# Editing an antibody Fv against an AsnC/Lrp ligand-binding domain

The binder covered a surface made of two helices, neighboring strands and their connecting loops, where charged side chains lay among nonpolar patches and exposed backbone. That surface belonged to the target, a transcription regulator AsnC/Lrp ligand binding domain-containing protein.

Target sequence: MPVLAFIFIECTVGKAKDVAKKIAKISGVRISHAVTGAYDTIALIEAPDVNALGTTVVSKIQAVPGVLRTSTNVVVE

Starting Fv: VH: QVQLVESGGGVVRPGRSLRLSCAASGFTFSDYEMNWVRQAPGKGLEWVAYIGLDENFLYYRDSVKGRFTISRDDSKNTLYLQMNSLRTEDTAVYYCARVERYDEELLIPGRRMDVWGLGTTVTVSS VL: DIVMTQSPLSLSVTPGEPASISCRSSQSLLLLGIRNGLDWYLQKPGHSPQLLIYLASNRFSGVPDRFSGSGSGTEYTLKISRVEAEDVGVYYCMQHVLTPPTFGQGTKLEIK

Co-folded model of the target and the binder:
Amino acid sequence: MPVLAFIFIECTVGKAKDVAKKIAKISGVRISHAVTGAYDTIALIEAPDVNALGTTVVSKIQAVPGVLRTSTNVVVE
Amino acid sequence: QVQLVESGGGVVRPGRSLRLSCAASGFTFSDYEMNWVRQAPGKGLEWVAYIGLDENFLYYRDSVKGRFTISRDDSKNTLYLQMNSLRTEDTAVYYCARVERYDEELLIPGRRMDVWGLGTTVTVSS
Amino acid sequence: DIVMTQSPLSLSVTPGEPASISCRSSQSLLLLGIRNGLDWYLQKPGHSPQLLIYLASNRFSGVPDRFSGSGSGTEYTLKISRVEAEDVGVYYCMQHVLTPPTFGQGTKLEIK
Repeated sequence: MPVLAFIFIECTVGKAKDVAKKIAKISGVRISHAVTGAYDTIALIEAPDVNALGTTVVSKIQAVPGVLRTSTNVVVE
Repeated sequence: QVQLVESGGGVVRPGRSLRLSCAASGFTFSDYEMNWVRQAPGKGLEWVAYIGLDENFLYYRDSVKGRFTISRDDSKNTLYLQMNSLRTEDTAVYYCARVERYDEELLIPGRRMDVWGLGTTVTVSS
Repeated sequence: DIVMTQSPLSLSVTPGEPASISCRSSQSLLLLGIRNGLDWYLQKPGHSPQLLIYLASNRFSGVPDRFSGSGSGTEYTLKISRVEAEDVGVYYCMQHVLTPPTFGQGTKLEIK
């Protein structure tokens, strides 16, 4: 019933930590950290269903200043 | 002073309904997620329901799904639990609890319940 | 559901002596290798529960430094370095890694 997803986030230069902090305050976010590598911030999300994941959590992440692109990766196992 | 006060408990027969309220004061209620947690007489703590900052972000324990409805009215600083089709196993003290989502000192999300109400007693008996 | 198992279920301690309460989970609470989703609560007689330790090892504001938490993965411990009369009550661990959040059965601490 609950859906788990990893959100991989590209951020504007220098914003990864601020983005991670702002994302951590969104309902459903379990983990949010600035990282090295291909992406700048990674979050783990739990949502009650797929609709809440898309319309409530992912949309709010995308609205955070400094977020350029997100990739939603729903956990299947 | 940060405070949560529950009300609406009582003694009812099985199959009836009750609505619990939790009045919040001393903090910006709309910034906090909320839980209901219950405790049957002489027993341990049991999580019942959760509501996020978006009022449609809801979870229920399986035994109450379809019977209980958690809701919030941020304009009244009040959390609710509508309890329908009550059963004897729902007999408990019901606590509301404020969920601190984000730890400003550790800079990480969490789900700790940092403020609890006083509790309101629900007794379901024939 | 993640099952939380506390031991002992009851504990009687001479004032000034240490106490230790363990909590085991049916699966790891160490989310992504970086976060232990385990909190400790105390319910004193006649009172509502109060937060003691969050995220396994962090003392909540106002909690005396004689309380400490440790552990990772599936095994967690709450320690009281020197028990005082005000520490009497029932201690609960709780996981919040997966929904539904679940509590241990509780450990009743009494004074000898």

All structures and binding effects were computed predictions, with nothing measured by experiment. Numbering ran sequentially along each chain, not by an antibody scheme. Binder residues are marked VH or VL, and all others are the target's. Each mutant was made from, and compared with, the best design so far, called the baseline.

## Mutant 1

The edits were D to G at position 54 of VH and G to D at position 37 of VL, and the mutant was predicted to bind better. In CDR-H2, VH D54 had rested against target T56, which the glycine only grazed. In CDR-L1, VL D37 formed a salt bridge with target R30 where glycine had lacked a partner. The VH L53 backbone also gained a hydrogen bond to K60. The new charge pair was a plausible cause, though the edits were not separated. Both entered the baseline.

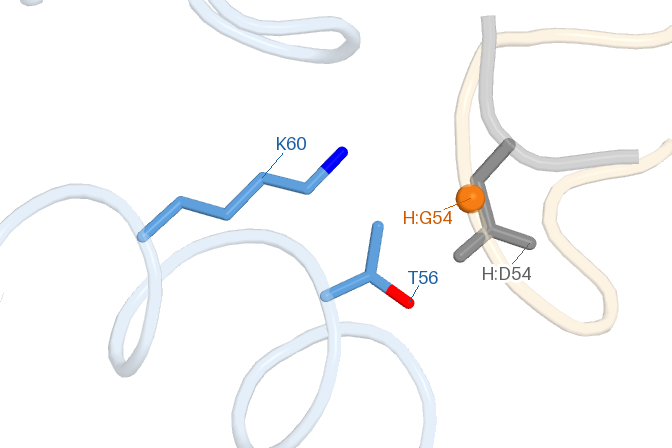
VH D to G at position 54 near target T56 and K60, with the old side chain gray, the new one orange and target residues blue. The close-ups each come from a single predicted structure, whose polar contacts are dashed; the text goes by what most predictions agree on, which may be fewer bonds.

## Mutant 2

With L to I at position 53 and F to M at position 57, both in VH, computed binding stayed about level. VH residue 53 bonded to target S27 and K60 through its backbone, which isoleucine preserved. VH M57 lost the ring's contacts with S27 and G28 but kept A47, P48, T56 and V57, suggesting that a flexible nonpolar chain could stand in. Neither edit was kept.

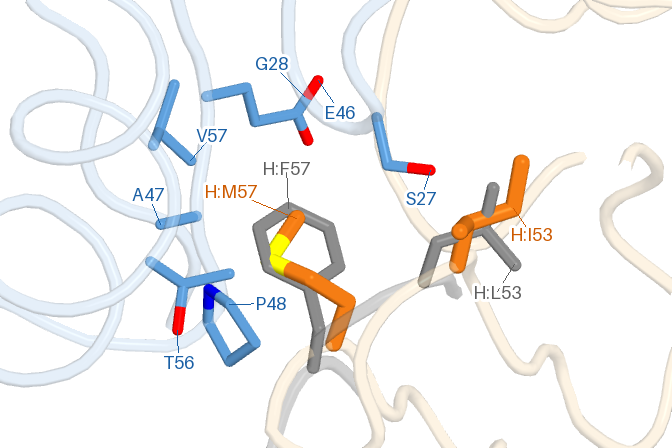
VH L to I at position 53 and F to M at position 57, with target residues including S27, P48 and T56.

## Mutant 3

Changing I to F at position 34 of VL made little difference to predicted binding. The larger CDR-L1 side chain settled against target I31, which isoleucine had only brushed, but the added nonpolar contact brought no clear benefit. The baseline stood.

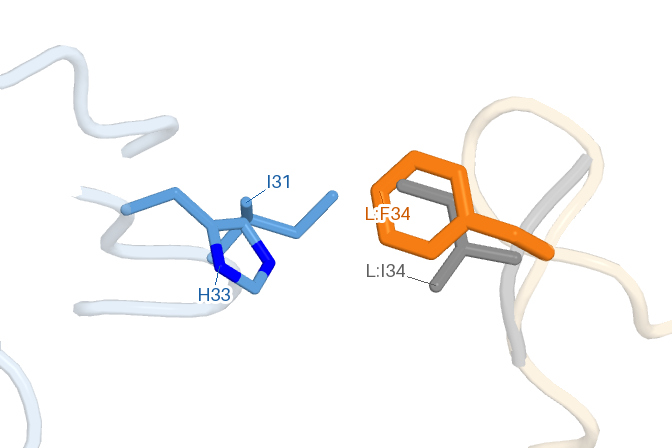
VL I to F at position 34, beside target I31 and H33.

## Mutant 4

This mutant combined G to K at position 52 of VH with D to N at position 37 of VL and was predicted to bind far more weakly. The complex could not be modelled reliably, so its new contacts were unknown. Lysine may have crowded the space beside target S27, and asparagine lacked the charge that had paired with R30. Both edits were dropped.

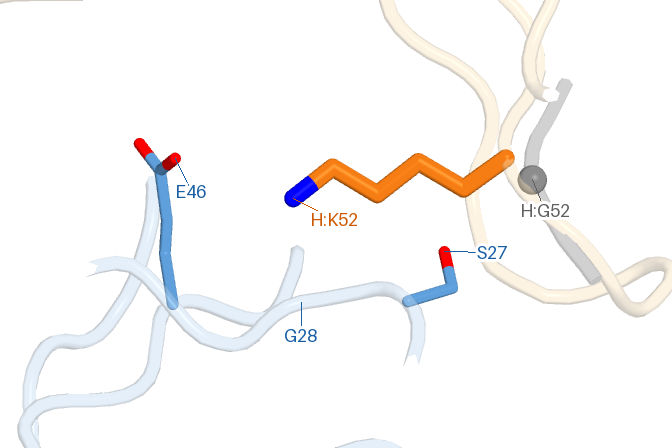
VH G to K at position 52, with target S27, G28 and E46.

## Mutant 5

R to G at position 101 of VH was computed to be roughly neutral. This CDR-H3 arginine had hydrogen-bonded to the backbone of target A24, I26 and V29 and leaned on S27, whereas glycine scarcely reached A24. The contacts did not explain why the loss cost so little. Arginine stayed in the baseline.

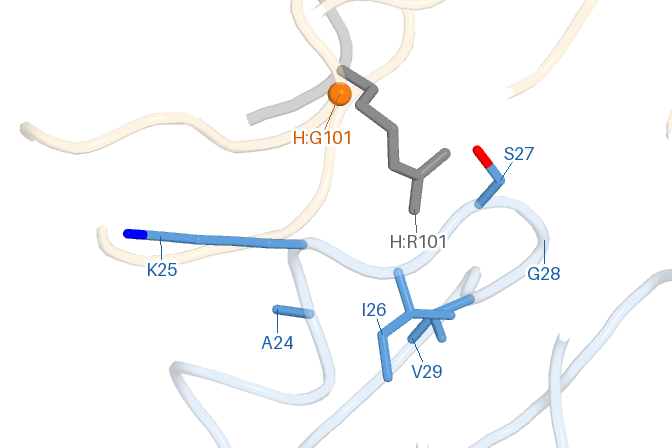
VH R to G at position 101, along target A24 through V29.

## Mutant 6

After Y to I at position 50 of VH, computed binding went down. The CDR-H2 tyrosine had only skimmed target S27, and isoleucine made no lasting contact. Elsewhere, VH R101 lost its packing against S27, as did VL L31 against R30, so the ring may have supported the surrounding loops. The edit was discarded.

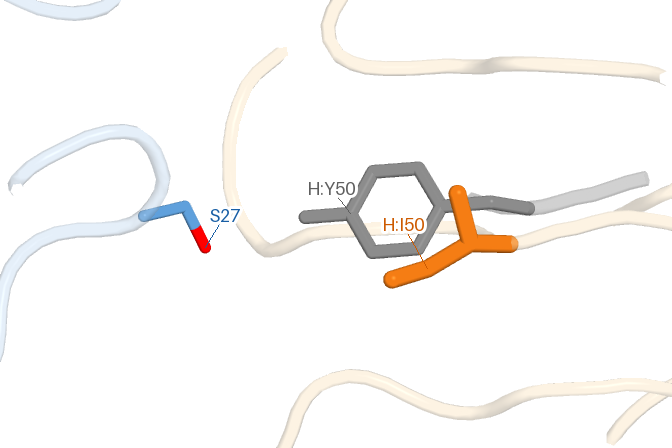
VH Y to I at position 50, near target S27.

## Mutant 7

Two VH edits, G to A at position 52 and L to F at position 58, were together computed to be favorable. Before and after, these positions made only glancing contact with target S27 and P48, respectively. VH N56 gained contact with T56, while VH F57 lost G28 and A47 and VH L53 lost its bond to K60. CDR-H2 may have settled differently, but the contacts gave no clear reason for the gain. Both edits were carried forward.

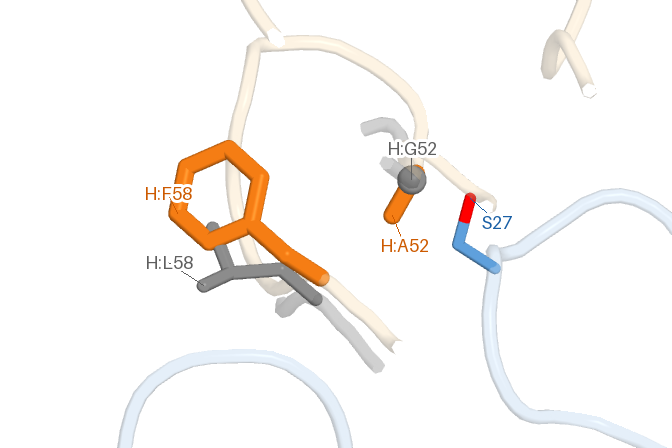
VH G to A at position 52 and L to F at position 58, with target S27.

## Mutant 8

Pairing G to E at position 54 of VH with R to V at position 35 of VL gave a mutant predicted to bind worse. VH E54 added a salt bridge to target K60, a hydrogen bond to S27 and contact with T56, but VH L53 lost its backbone bond to S27. VL R35 had hydrogen-bonded to the backbone of target R30 despite their like charges, and valine gave that up. The losses apparently outweighed the gains, and the baseline was retained.

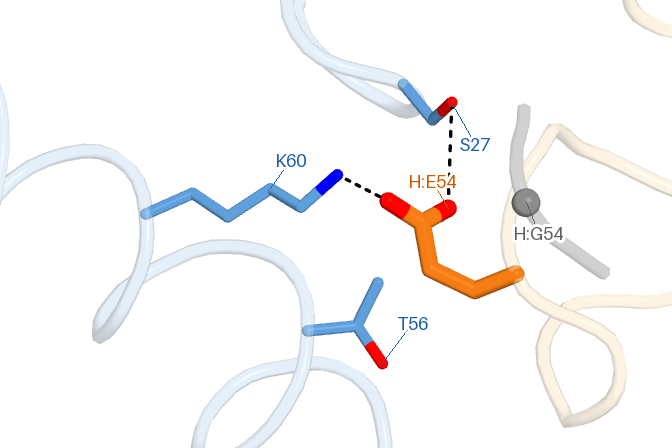
VH G to E at position 54, among target S27, T56 and K60.

## Mutant 9

VH received N to S at position 56 and I to T at position 108, while VL received L to V at position 29 and H to D at position 96. Computed binding went up. VH S56 still lay against target T56, VH T108 lost a faint contact with H33, and VL residue 29 remained off the interface. VL D96 kept the backbone hydrogen bond to target R30, and VL L32 lost contact with I31. An acid near R30 may have helped, but no edit could be singled out. All four joined the baseline.

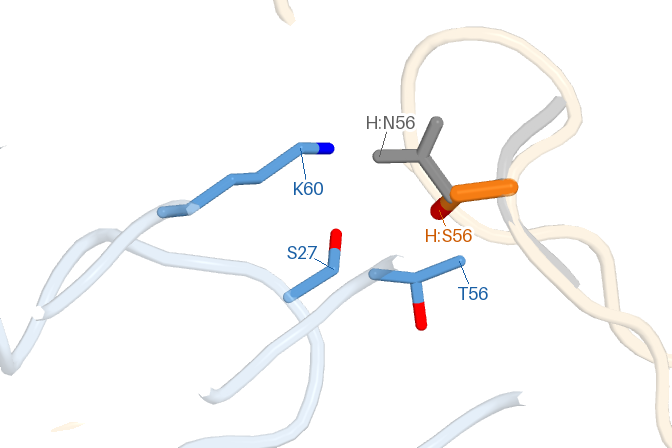
VH N to S at position 56, with target S27, T56 and K60.

## Mutant 10

With P to F at position 101 of VL, the Fv was predicted to bind more tightly. Neither residue at this CDR-L3 position made persistent contact with the target. VH R101 gained packing against I26, and VL D96 lost its backbone bond to R30. The effect seemed indirect, perhaps through loop shape or the fit between VH and VL. This mutant became the baseline.

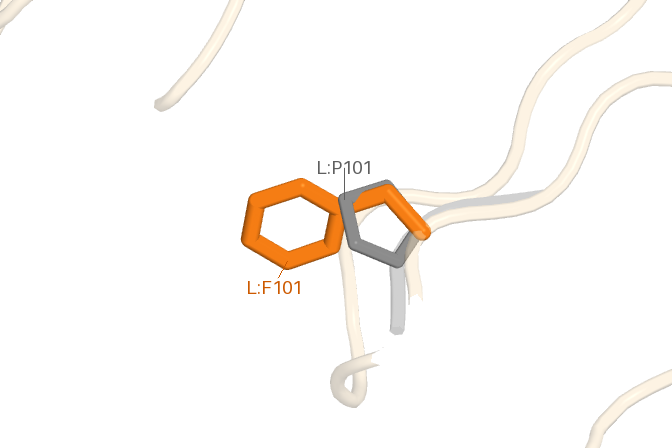
VL P to F at position 101, with no target residue close enough to be drawn.

## Mutant 11

G to E at position 54 of VH and I to L at position 34 of VL left predicted binding about the same. The glutamate formed a salt bridge with target K60, while leucine, like isoleucine, only grazed I31. The cost of taking the charges out of water may have offset their attraction. Neither edit was adopted.

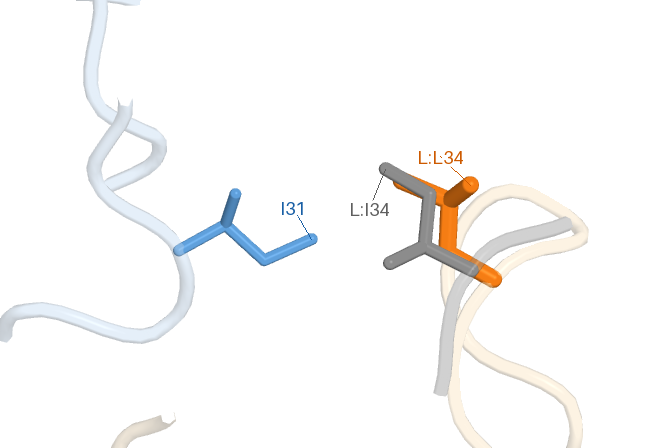
VL I to L at position 34, beside target I31.

## Mutant 12

In VL, I to L at position 34 and V to Y at position 97 were computed to be about neutral. VL L34 again stayed at the fringe of target I31. VL residue 97 bonded to R30 through its backbone either way, which may explain why a much larger side chain was tolerated. VL L98 gained contact with P2 to no clear effect, and the baseline stood.

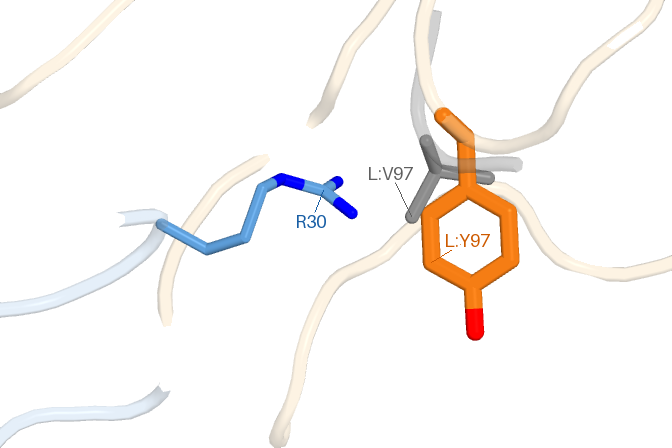
VL V to Y at position 97, near target R30.

## Mutant 13

The combination of R to G at position 101 of VH and D to G at position 37 of VL was computed to be unfavorable. It removed the arginine's hydrogen bonds to the target backbone and the aspartate's salt bridge with R30. Because the VH edit alone had been neutral in mutant 5, the lost salt bridge was the likelier cause, although the baseline had changed since then. Both edits were dropped.

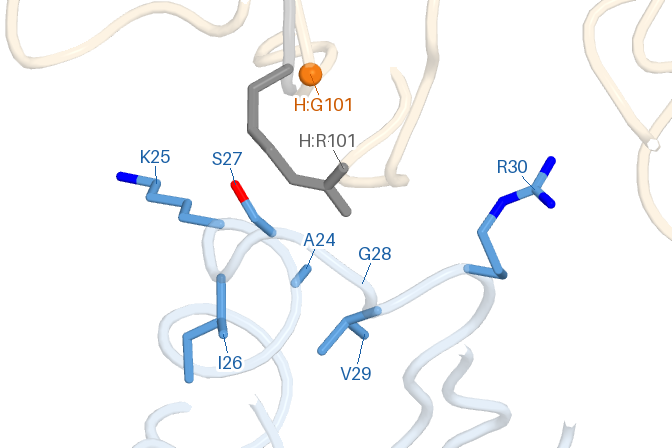
VH R to G at position 101, along target A24 through R30.

## Mutant 14

With A to L at position 52 and F to N at position 57 of VH, computed binding went down. VH F57 had covered target S27, G28 and P48, whereas the small, polar asparagine only brushed P48 and T56. VH L52 added bulk but little contact, and VH E104 lost its salt bridge with K21. Lost nonpolar packing or crowding at VH position 52 could each have contributed. The mutant was set aside.

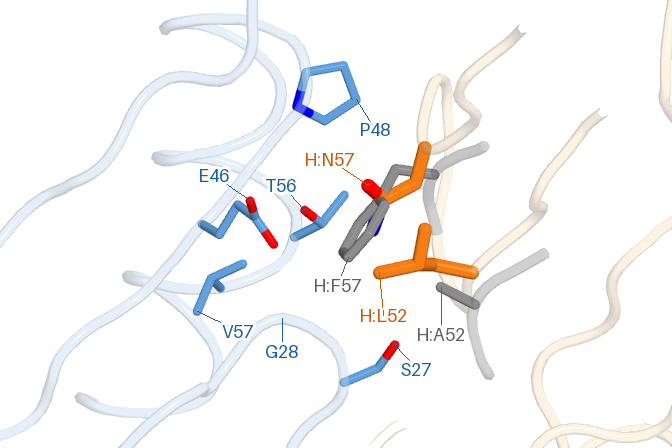
VH A to L at position 52 and F to N at position 57, with target residues including S27, G28 and P48.

## Mutant 15

On its own, G to E at position 54 of VH left computed binding essentially unchanged. Glutamate again reached target K60 where glycine had no partner, but the salt bridge brought no net gain and the edit was not kept. In hindsight, this pointed to the loss of VL R35 as the problem in mutant 8, albeit on a different baseline.

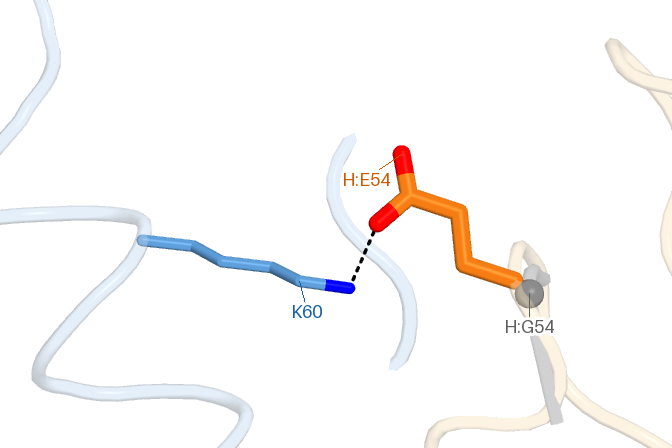
VH G to E at position 54, beside target K60.

## Mutant 16

The VH mutant with L to V at position 53 and Y to H at position 59 was predicted to bind more weakly. VH V53 preserved the backbone bond to target S27. VH Y59 had lain against P2 and P48 and hydrogen-bonded to E46, but the shorter histidine kept only P48. That made the tyrosine the likelier loss, though it was not tested alone. The baseline was retained.

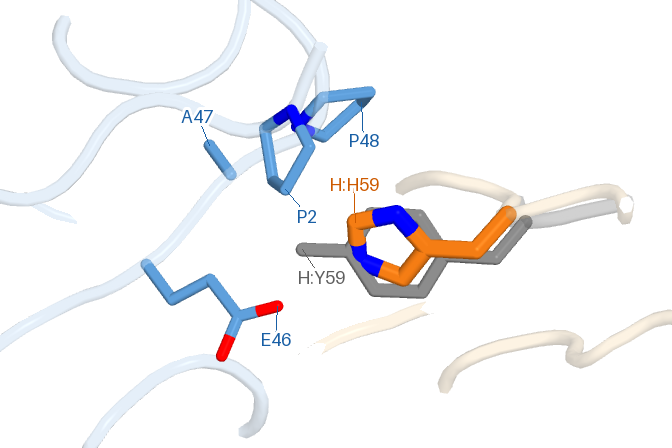
VH Y to H at position 59, with target P2, E46, A47 and P48.

## Mutant 17

Y to M at position 59 and E to N at position 104, both in VH, sent computed binding sharply down. Methionine touched target E46 and A47 but lost the tyrosine's hydrogen bond and its contacts with P2 and P48. In CDR-H3, neutral asparagine gave up the salt bridges from VH E104 to K21 and K25 on the target helix. Disturbing two separate patches may explain the size of the drop. Neither edit was kept.

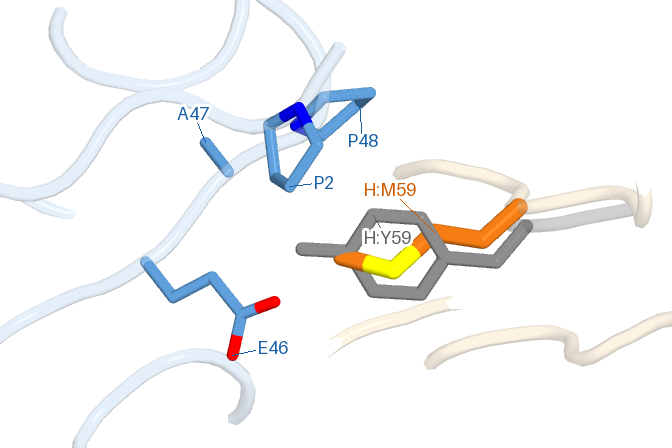
VH Y to M at position 59, with target P2, E46, A47 and P48.

## Mutant 18

With F to Y at position 57 and R to N at position 111 of VH, the Fv was predicted to bind far worse. VH Y57 stayed against target S27 and P48 and added a hydrogen bond to the G28 backbone. VH R111 in CDR-H3 had lain against R30, despite their like charges, and formed a salt bridge with E46, whereas asparagine hardly reached R30. Losing the arginine seemed the more probable cause, though a cost from the new hydroxyl could not be excluded. The baseline stood.

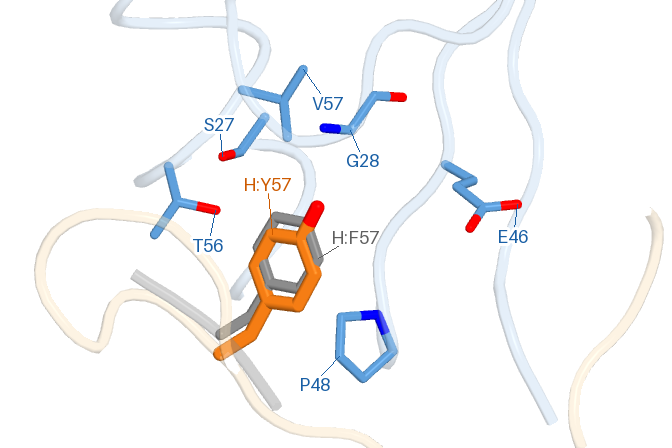
VH F to Y at position 57, with target residues including S27, G28 and P48.

## The final design and what the target favored

The best design was mutant 10, predicted to bind far better than the start and with a confidently modelled interface. It carried VH A52, G54, S56, F58 and T108, together with VL V29, D37, D96 and F101.

Final Fv: VH: QVQLVESGGGVVRPGRSLRLSCAASGFTFSDYEMNWVRQAPGKGLEWVAYIALGESFFYYRDSVKGRFTISRDDSKNTLYLQMNSLRTEDTAVYYCARVERYDEELLTPGRRMDVWGLGTTVTVSS VL: DIVMTQSPLSLSVTPGEPASISCRSSQSVLLLGIRNDLDWYLQKPGHSPQLLIYLASNRFSGVPDRFSGSGSGTEYTLKISRVEAEDVGVYYCMQDVLTPFTFGQGTKLEIK

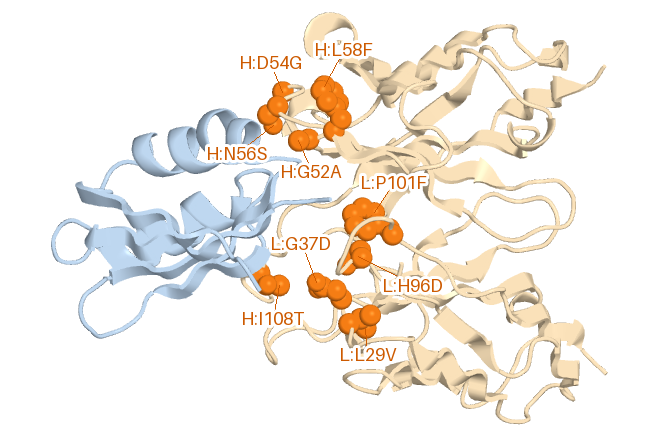
The whole final complex, with the target pale blue, the binder pale orange and side chains that differ from the start as orange spheres.

The predictions favored matching the target's charges, with an acid at VL 37 for R30, an acid at VH 104 for K21 and K25, and arginine at VH 111 for E46. They also favored arginine at VL 35 for the R30 backbone, tyrosine at VH 59 to span P2, E46 and P48, and a sizeable nonpolar side chain at VH 57 over P48. These preferences were inferred from combined edits, so each position's share remained uncertain.

Behind the direct contacts, single edits supported tyrosine at VH 50 and phenylalanine at VL 101. VH 53 and VL 97 met the target through their backbones and tolerated isoleucine and tyrosine, respectively.

The predictions argued against removing those charge partners, replacing the VH 57 ring with a small polar group, or putting bulk at VH 52, where glycine or alanine fitted. Extra contact with I31 from VL 34, or a salt bridge to K60 from VH 54, offered no clear computed gain.